Substitutions in a nanobody designed against Darcynin 1

The target was Darcynin 1 from Fulvivirga marina, possibly a single domain of it.

Target sequence: MTYSILVLYRATNYWLALSREERGRFFETEIAPIIQKCDERLSIRLFDSEAFHAKTSDFMLVECQNLQDYYYFMEYLRDTELFSKPYIELNDVIIGVENGFQRFEEEEFNKE

Starting nanobody, numbered sequentially like the target: QVQLVESGGGVVQAGGSLRLSCAASGSLSDYNIAAWYRQAPGNVRRLVAAIGSLGIYINYEDSVRGRFTISRDNAENTVSLQMNSLKPEDTAIYYCNVLNLRLLGSGSGKSWGQGTQVTVSS

Here is the predicted structure of the unmutated complex.
């Protein structure tokens, strides 16, 4: 079963005050190890939303087979300046299952 | 999105060395991680080594640590893997990979090469 997770967030003034070089150093020091650790278990896509949503500057779409992998990913991120400074603030987290109701019907009613 | 071409694979005796090279069709400056993966027959593709664009992040699979060295040359738009003290267990198809991932200010993209065969005979 594939879970699709939308994580909606916005940049803080702490992030906006960083130079491009400081942002790159932060990424390689704090974020890249986490992404690499999780890469085999998670699929991540990133989207700009600043032009379309008043409070959300970006969102990510995370896909996984096991919600524990998502939970560990987020716990790793919470342990960085992404959350402790913070560089982002979460606006919402939405978890869904693609075709979940259709799958339920097939199992309960022996549909083809 | 850049195109990647691997080279430098071949057949080598155990204990020998090979240098793999990955040439990009364009600038790698936007790709903040470059990596080499390998896939042995019947197995999934596994990370071998990864390097960040600033050279701060460098990671190796435990079995290659101390024997393999990843490097990137941003001026030449190449990623290289120096492989020393090769073992039969290193036999695999080696793939180059680059990743642009920006959590804020958006940028996501991944590119894979077609692979180069490395065969280590005993």
């Amino acid at each position: 079963m594939t879970y699709s997770i939308l994580v909606l967030y916005r940049a803080t003034n702490y992030w906006l005050a960083l130079s491009r070089e400081e942002r790159g150093r932060f990424f390689e020091t704090e974020i890249a190890p986490i992404i690499q650790k999780c890469d085999e278990r998670l699929s991540i896509r990133l989207f700009d939303s600043e032009a379309f949503h008043a409070k959300t500057s970006d969102f990510m779409l995370v896909e996984c087979q096991n919600l524990q992998d998502y939970y560990y990913f987020m716990e790793y991120l919470r342990d960085t300046e992404l959350f402790s400074k913070p560089y982002i603030e979460l606006n919402d987290v939405i978890i869904g299952v693609e075709n979940g109701f259709q799958r339920f019907e097939e199992e309960e009613f022996n549909k083809e | 999105q850049v195109q990647l071409v691997e080279s430098g694979g071949g057949v080598v005796q155990a204990g020998g060395s090979l240098r793999l090279s990955c040439a990009a069709s364009g600038s790698l400056s936007d790709y903040n991680i470059a990596a080499w993966y390998r896939q042995a027959p019947g197995n999934v593709r596994r990370l071998v080594a990864a390097i960040g664009s600033l050279g701060i992040y460098i990671n190796y699979e435990d079995s290659v640590r101390g024997r393999f060295t990843i490097s990137r040359d941003n001026a030449e738009n190449t990623v290289s893997l120096q492989m020393n003290s090769l073992k039969p267990e290193d036999t695999a198809i080696y793939y180059c990979n680059v990743l642009n991932l920006r959590l804020l200010g958006s940028g996501s993209g991944k590119s894979w090469g077609q692979g180069t065969q490395v065969t280590v005979s005993s």

All structures and effects reported here are unverified predictions from a structural model, not measurements.

1. The first candidate carried S106G in CDR3, and predicted affinity rose. The serine had hydrogen-bonded to and packed against target D48, whereas the glycine bonded to target D58 through its backbone. Binder L104 and S108 gained packing on target D58 and R45, respectively, while binder R46 lost its salt bridge to target E40. Glycine's flexibility may have let the loop settle more closely. The substitution was kept.

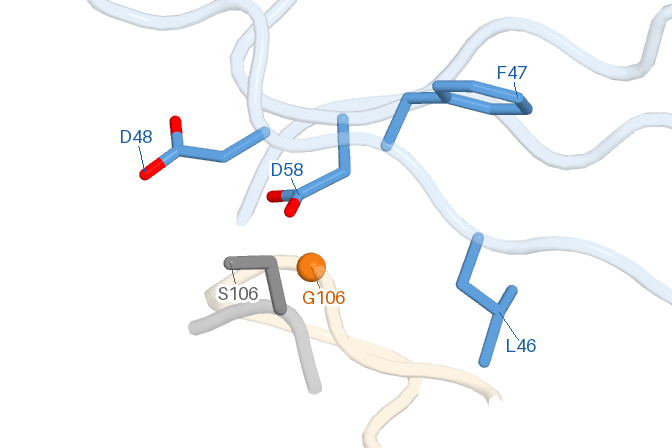
S106G near target L46, F47, D48 and D58, with the old side chain in gray, the new one in orange and target residues in blue. In every panel, a dashed line is a polar contact in that particular model; the text counts only contacts that most of the models share.

2. With I56G in CDR2 and R102Y in CDR3, predicted binding was much weaker. I56 had packed against target R25 and E28 and formed a backbone hydrogen bond to E28, but glycine only grazed E28. Binder Y57 also lost its backbone bond to E28, and binder I33 and L47 lost packing. Position 102 hardly reached target L46 with either side chain. A loosened CDR2 is a plausible cause, although the pair was not separated. Neither substitution was retained.

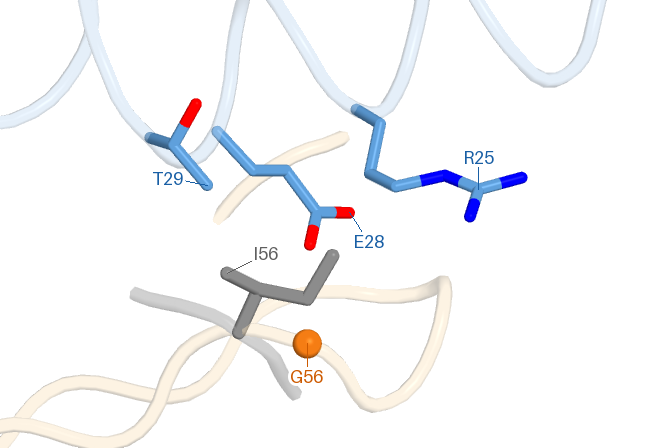
I56G with target R25, E28 and T29.

3. Combining A50K in CDR2 with R102Y was predicted to destabilize the complex greatly. Both positions stayed marginal, 50 near target Q36 and 102 near target L46. Binder N59 gained contacts with Q36, but binder I33, L47 and L104 lost packing on target A32, Q36 and D58, respectively. The effect therefore appeared indirect. R102Y was common to this candidate and the last but was never tested alone. The pair was discarded.

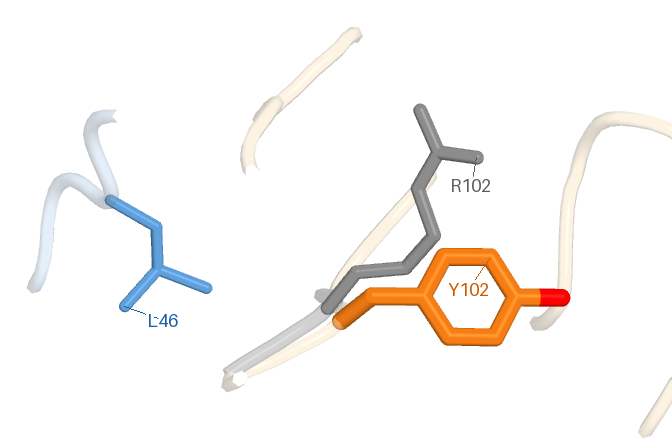
R102Y beside target L46.

4. The CDR3 pair L99F/G106T sent computed binding sharply down. L99 had lightly touched target I35, and phenylalanine found no stable partner. Threonine gave up the backbone bond from G106 to target D58 and merely brushed D48. In CDR1, N32 and I33 lost their packing on target F27, and I33 also left A32. Either larger residue could have shifted the binder, and both were dropped.

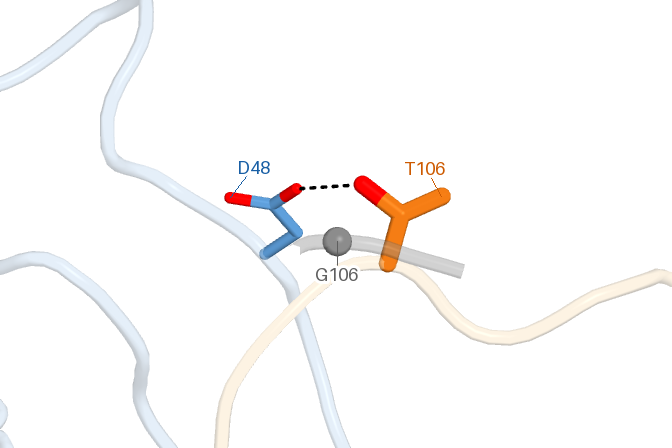
G106T near target D48, with the earlier binder superimposed on the new pose.

5. L104W/G106R, also in CDR3, was predicted to be highly deleterious. The model could not place this candidate with confidence, so its contacts were unknown. L104 had nestled among target Y9, A11, W15, D58 and I88, next to the backbone bond from G106 to D58. Tryptophan and arginine may have been too bulky for this closely fitted stretch. The S106G design remained the best so far.

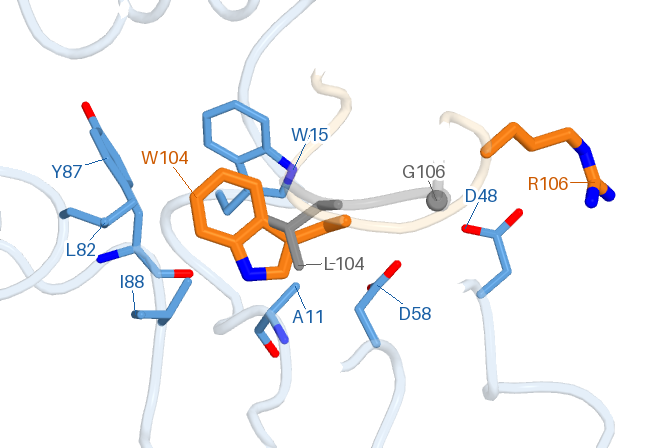
L104W/G106R with target A11, W15, D48, D58, L82, Y87 and I88.

6. For L101I/G105R in CDR3, predicted binding was stronger. Isoleucine packed on the same hydrophobic target residues as leucine had: F27, I35 and L46. Arginine preserved the backbone bond from position 105 to target D58 without adding a salt bridge, and binder L104 lost its packing on D58. These contacts did not explain the gain. Both substitutions were carried forward.

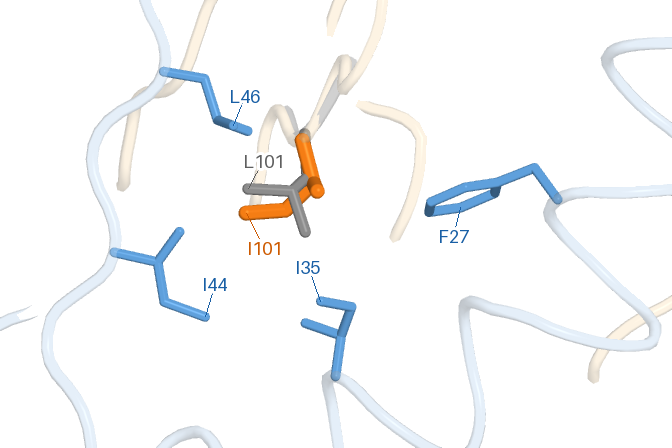
L101I among target F27, I35, I44 and L46.

7. The next candidate introduced I101N alone, and predicted affinity fell steeply. Asparagine still lay against target I35 and L46 but no longer reached F27, which binder I33 also lost. A hydrogen bond gained between binder S53 and target E28 did not compensate. A polar amide probably suited this nonpolar patch poorly, since it sheds water there without finding a bonding partner. I101 stayed.

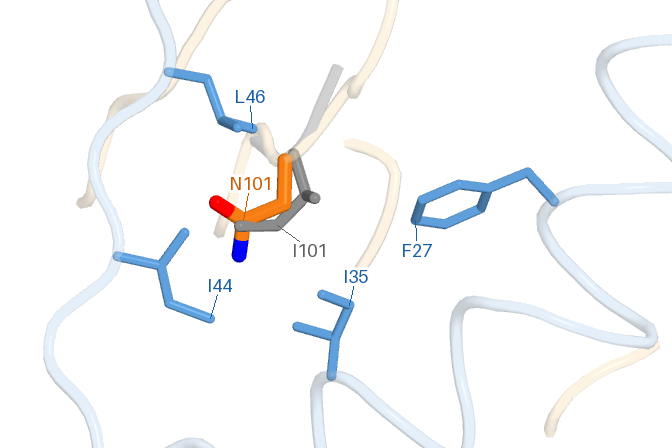
I101N among target F27, I35, I44 and L46.

8. I33H in CDR1 was predicted to destabilize the complex markedly. Isoleucine had packed against target F27, A32 and I35, while histidine instead touched and hydrogen-bonded to Q36. Further hydrogen bonds appeared from binder Y37 to target D39 and from binder S53 to target E28. The result suggested that nonpolar packing here was worth more than the added polar contacts, and isoleucine was retained.

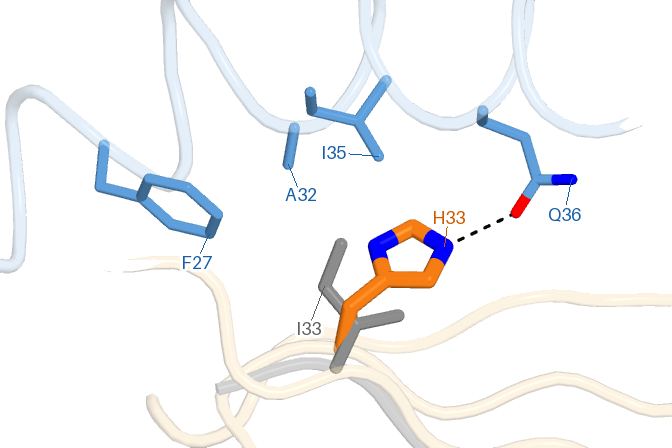
I33H with target F27, A32, I35 and Q36.

9. With I101D/K110N in CDR3, computed binding went far down, and no reliable pose emerged. I101 had covered target F27, I35 and L46, and K110 had formed a salt bridge with target D39. Placing a carboxylate on a hydrophobic patch and removing the positive partner of D39 could each have been costly. Neither was adopted.

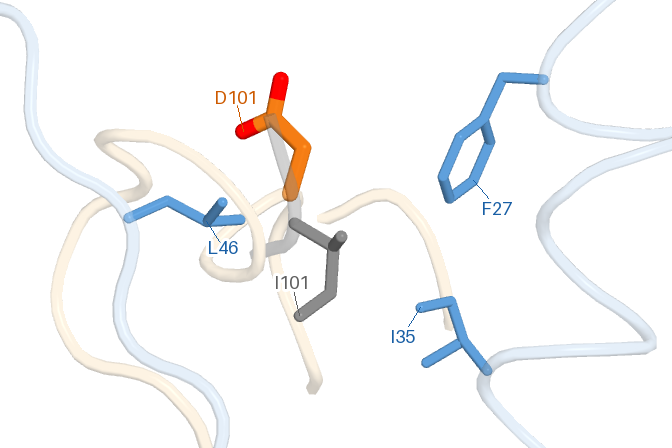
I101D with target F27, I35 and L46, the variant superimposed on the earlier design's pose.

10. The CDR3 substitutions I101F/L103I were predicted to be beneficial. Phenylalanine kept target F27, I35 and L46 and extended to I44. I103 preserved the backbone bond to target Y9 and the packing on I31 and L82, and exchanged packing on L46 for packing on Y9. Binder I33 lost contact with target I35, and binder Y37 lost a hydrogen bond to target Q36. Together, the new side chains probably filled the hydrophobic surface better. This candidate became the best design so far.

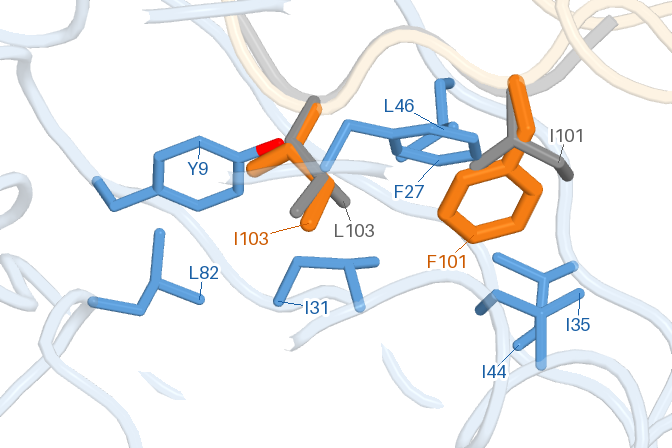
I101F/L103I with target Y9, F27, I31, I35, I44, L46 and L82.

11. After L104V in CDR3, predicted affinity fell. Leucine had packed on target Y9, A11, W15 and I88, but the shorter valine reached only A11 and W15. Although binder Y37 gained a hydrogen bond to target D39, the site appeared to need leucine's extra length, and L104 was kept.

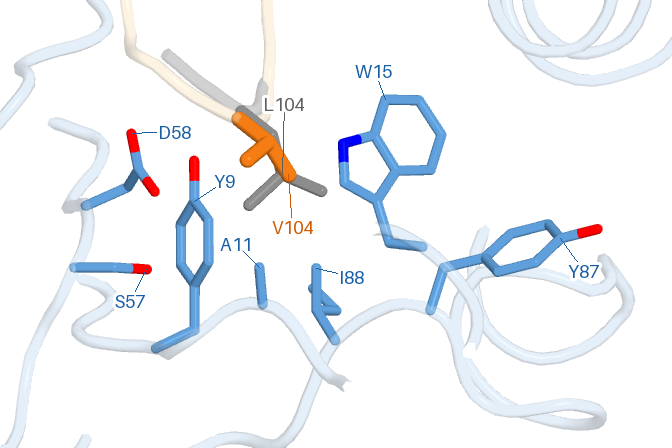
L104V with target Y9, A11, W15, S57, D58, Y87 and I88.

12. Y57F in CDR2, together with R105G in CDR3, was predicted to be neutral. Phenylalanine reproduced tyrosine's packing on target E28, A32, P33 and Q36 and its backbone bond to E28. Glycine likewise maintained the backbone bond to target D58. The tyrosine hydroxyl and arginine side chain both seemed dispensable, but the best design so far was not replaced.

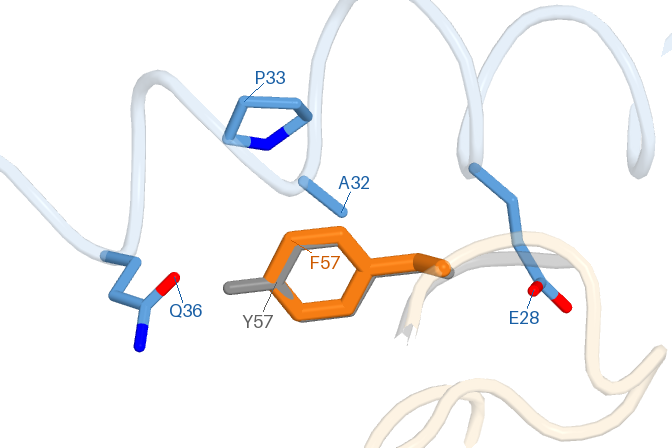
Y57F against target E28, A32, P33 and Q36.

13. Predicted binding was weaker for the candidate pairing G55E in CDR2 with F101Y in CDR3. Glutamate lost the backbone bond that G55 had made to target E28, and it brought a like charge near that residue. Tyrosine retained all of phenylalanine's packing and added a hydrogen bond to target D39, while binder I33 and Y37 regained target I35 and Q36, respectively. G55E thus seemed the likelier cause, although a cost from burying the tyrosine hydroxyl could not be excluded. Both were set aside.

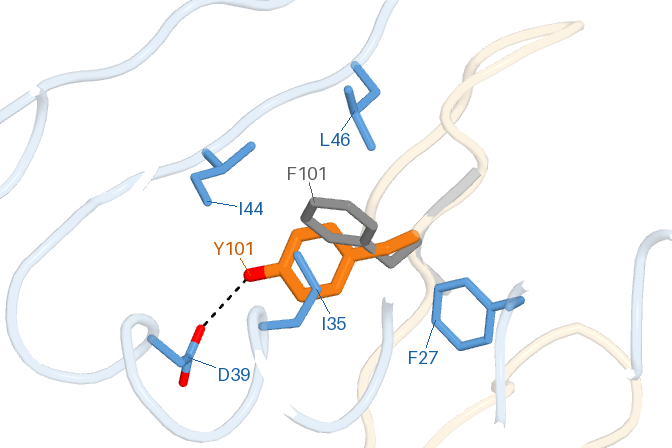
F101Y with target F27, I35, D39, I44 and L46.

14. R105G on its own left predicted affinity essentially unchanged. The bond to target D58 came from the backbone and persisted without the arginine side chain. This hinted that the gain in candidate 6 had come from L101I, although the neighboring residues had since changed. R105 remained in place.

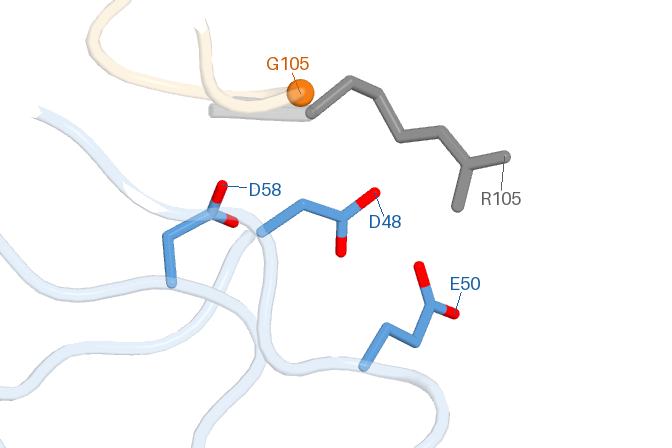
R105G near target D48, E50 and D58.

15. G106N/G107Y in CDR3 was predicted to be strongly deleterious. Asparagine traded the backbone bond to target D58 for hydrogen bonds to D48 and the L46 backbone, plus packing on L46. G107 had skimmed target L46, and tyrosine made no lasting contact. Binder S108 lost its packing on target R45, and binder R102 came close to the like-charged target R20. Replacing consecutive glycines may have forced the loop into a less suitable shape. Both glycines were kept.

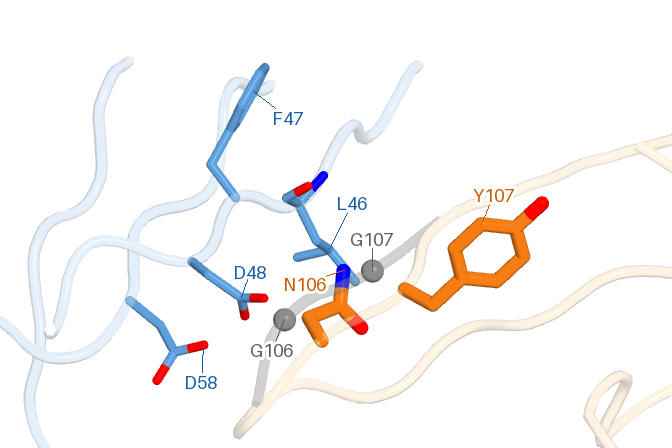
G106N/G107Y with target L46, F47, D48 and D58.

16. With F101S/G107E in CDR3, computed binding went down drastically, and the pose was too uncertain to interpret. A small polar serine was unlikely to replace the ring that had spanned target F27, I35, I44 and L46. Glutamate may also have strained the loop at position 107, where glycine had only skimmed L46. The pair was not kept.

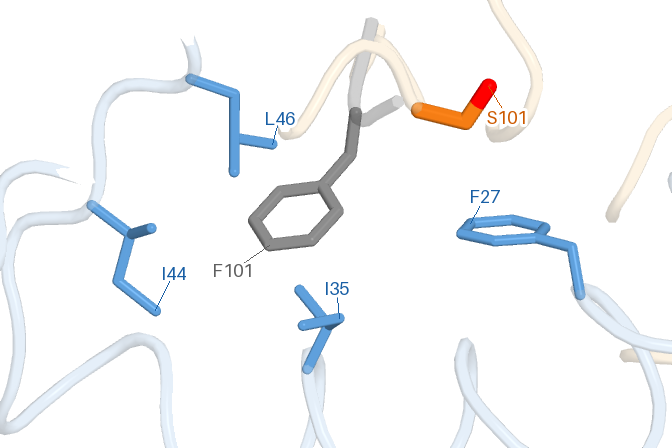
F101S with target F27, I35, I44 and L46, the variant superimposed on the earlier design's pose.

The best design overall was candidate 10, which differed from the start by L101F/L103I/G105R/S106G. Its predicted binding was much stronger than the starting nanobody's, and its interface was modelled with confidence.

Final sequence: QVQLVESGGGVVQAGGSLRLSCAASGSLSDYNIAAWYRQAPGNVRRLVAAIGSLGIYINYEDSVRGRFTISRDNAENTVSLQMNSLKPEDTAIYYCNVLNFRILRGGSGKSWGQGTQVTVSS

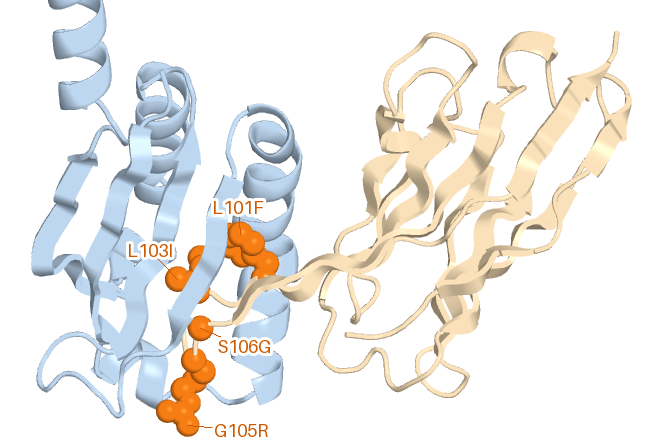
The final complex, with the target in pale blue, the binder in pale orange and side chains that differ from the start as orange spheres.

Overall, the predictions favored hydrophobic packing supported by backbone hydrogen bonds. In CDR3, they favored a large nonpolar residue at 101 against target F27, I35, I44 and L46, isoleucine at 103 against Y9, I31 and L82, and leucine at 104 against Y9, A11, W15 and I88. Positions 105 and 106 bonded to target D58 through the backbone, with arginine or glycine serving at 105 and glycine preferred at 106. K110 supplied a salt bridge to target D39. In CDR1, nonpolar I33 suited target F27 and A32. CDR2 held target E28 through the backbone of residues 53 to 57, with glycine at 55, isoleucine at 56 and either tyrosine or phenylalanine at 57.

The clearest changes to avoid, each predicted to weaken binding on its own, were a polar residue at 33 or 101 and a shorter one at 104. Candidates that replaced G55, I56, G106, G107 or K110, or introduced K50, F99, Y102 or W104, also fared worse, though always with a second substitution present. New hydrogen bonds did not make up for lost hydrophobic packing in these models.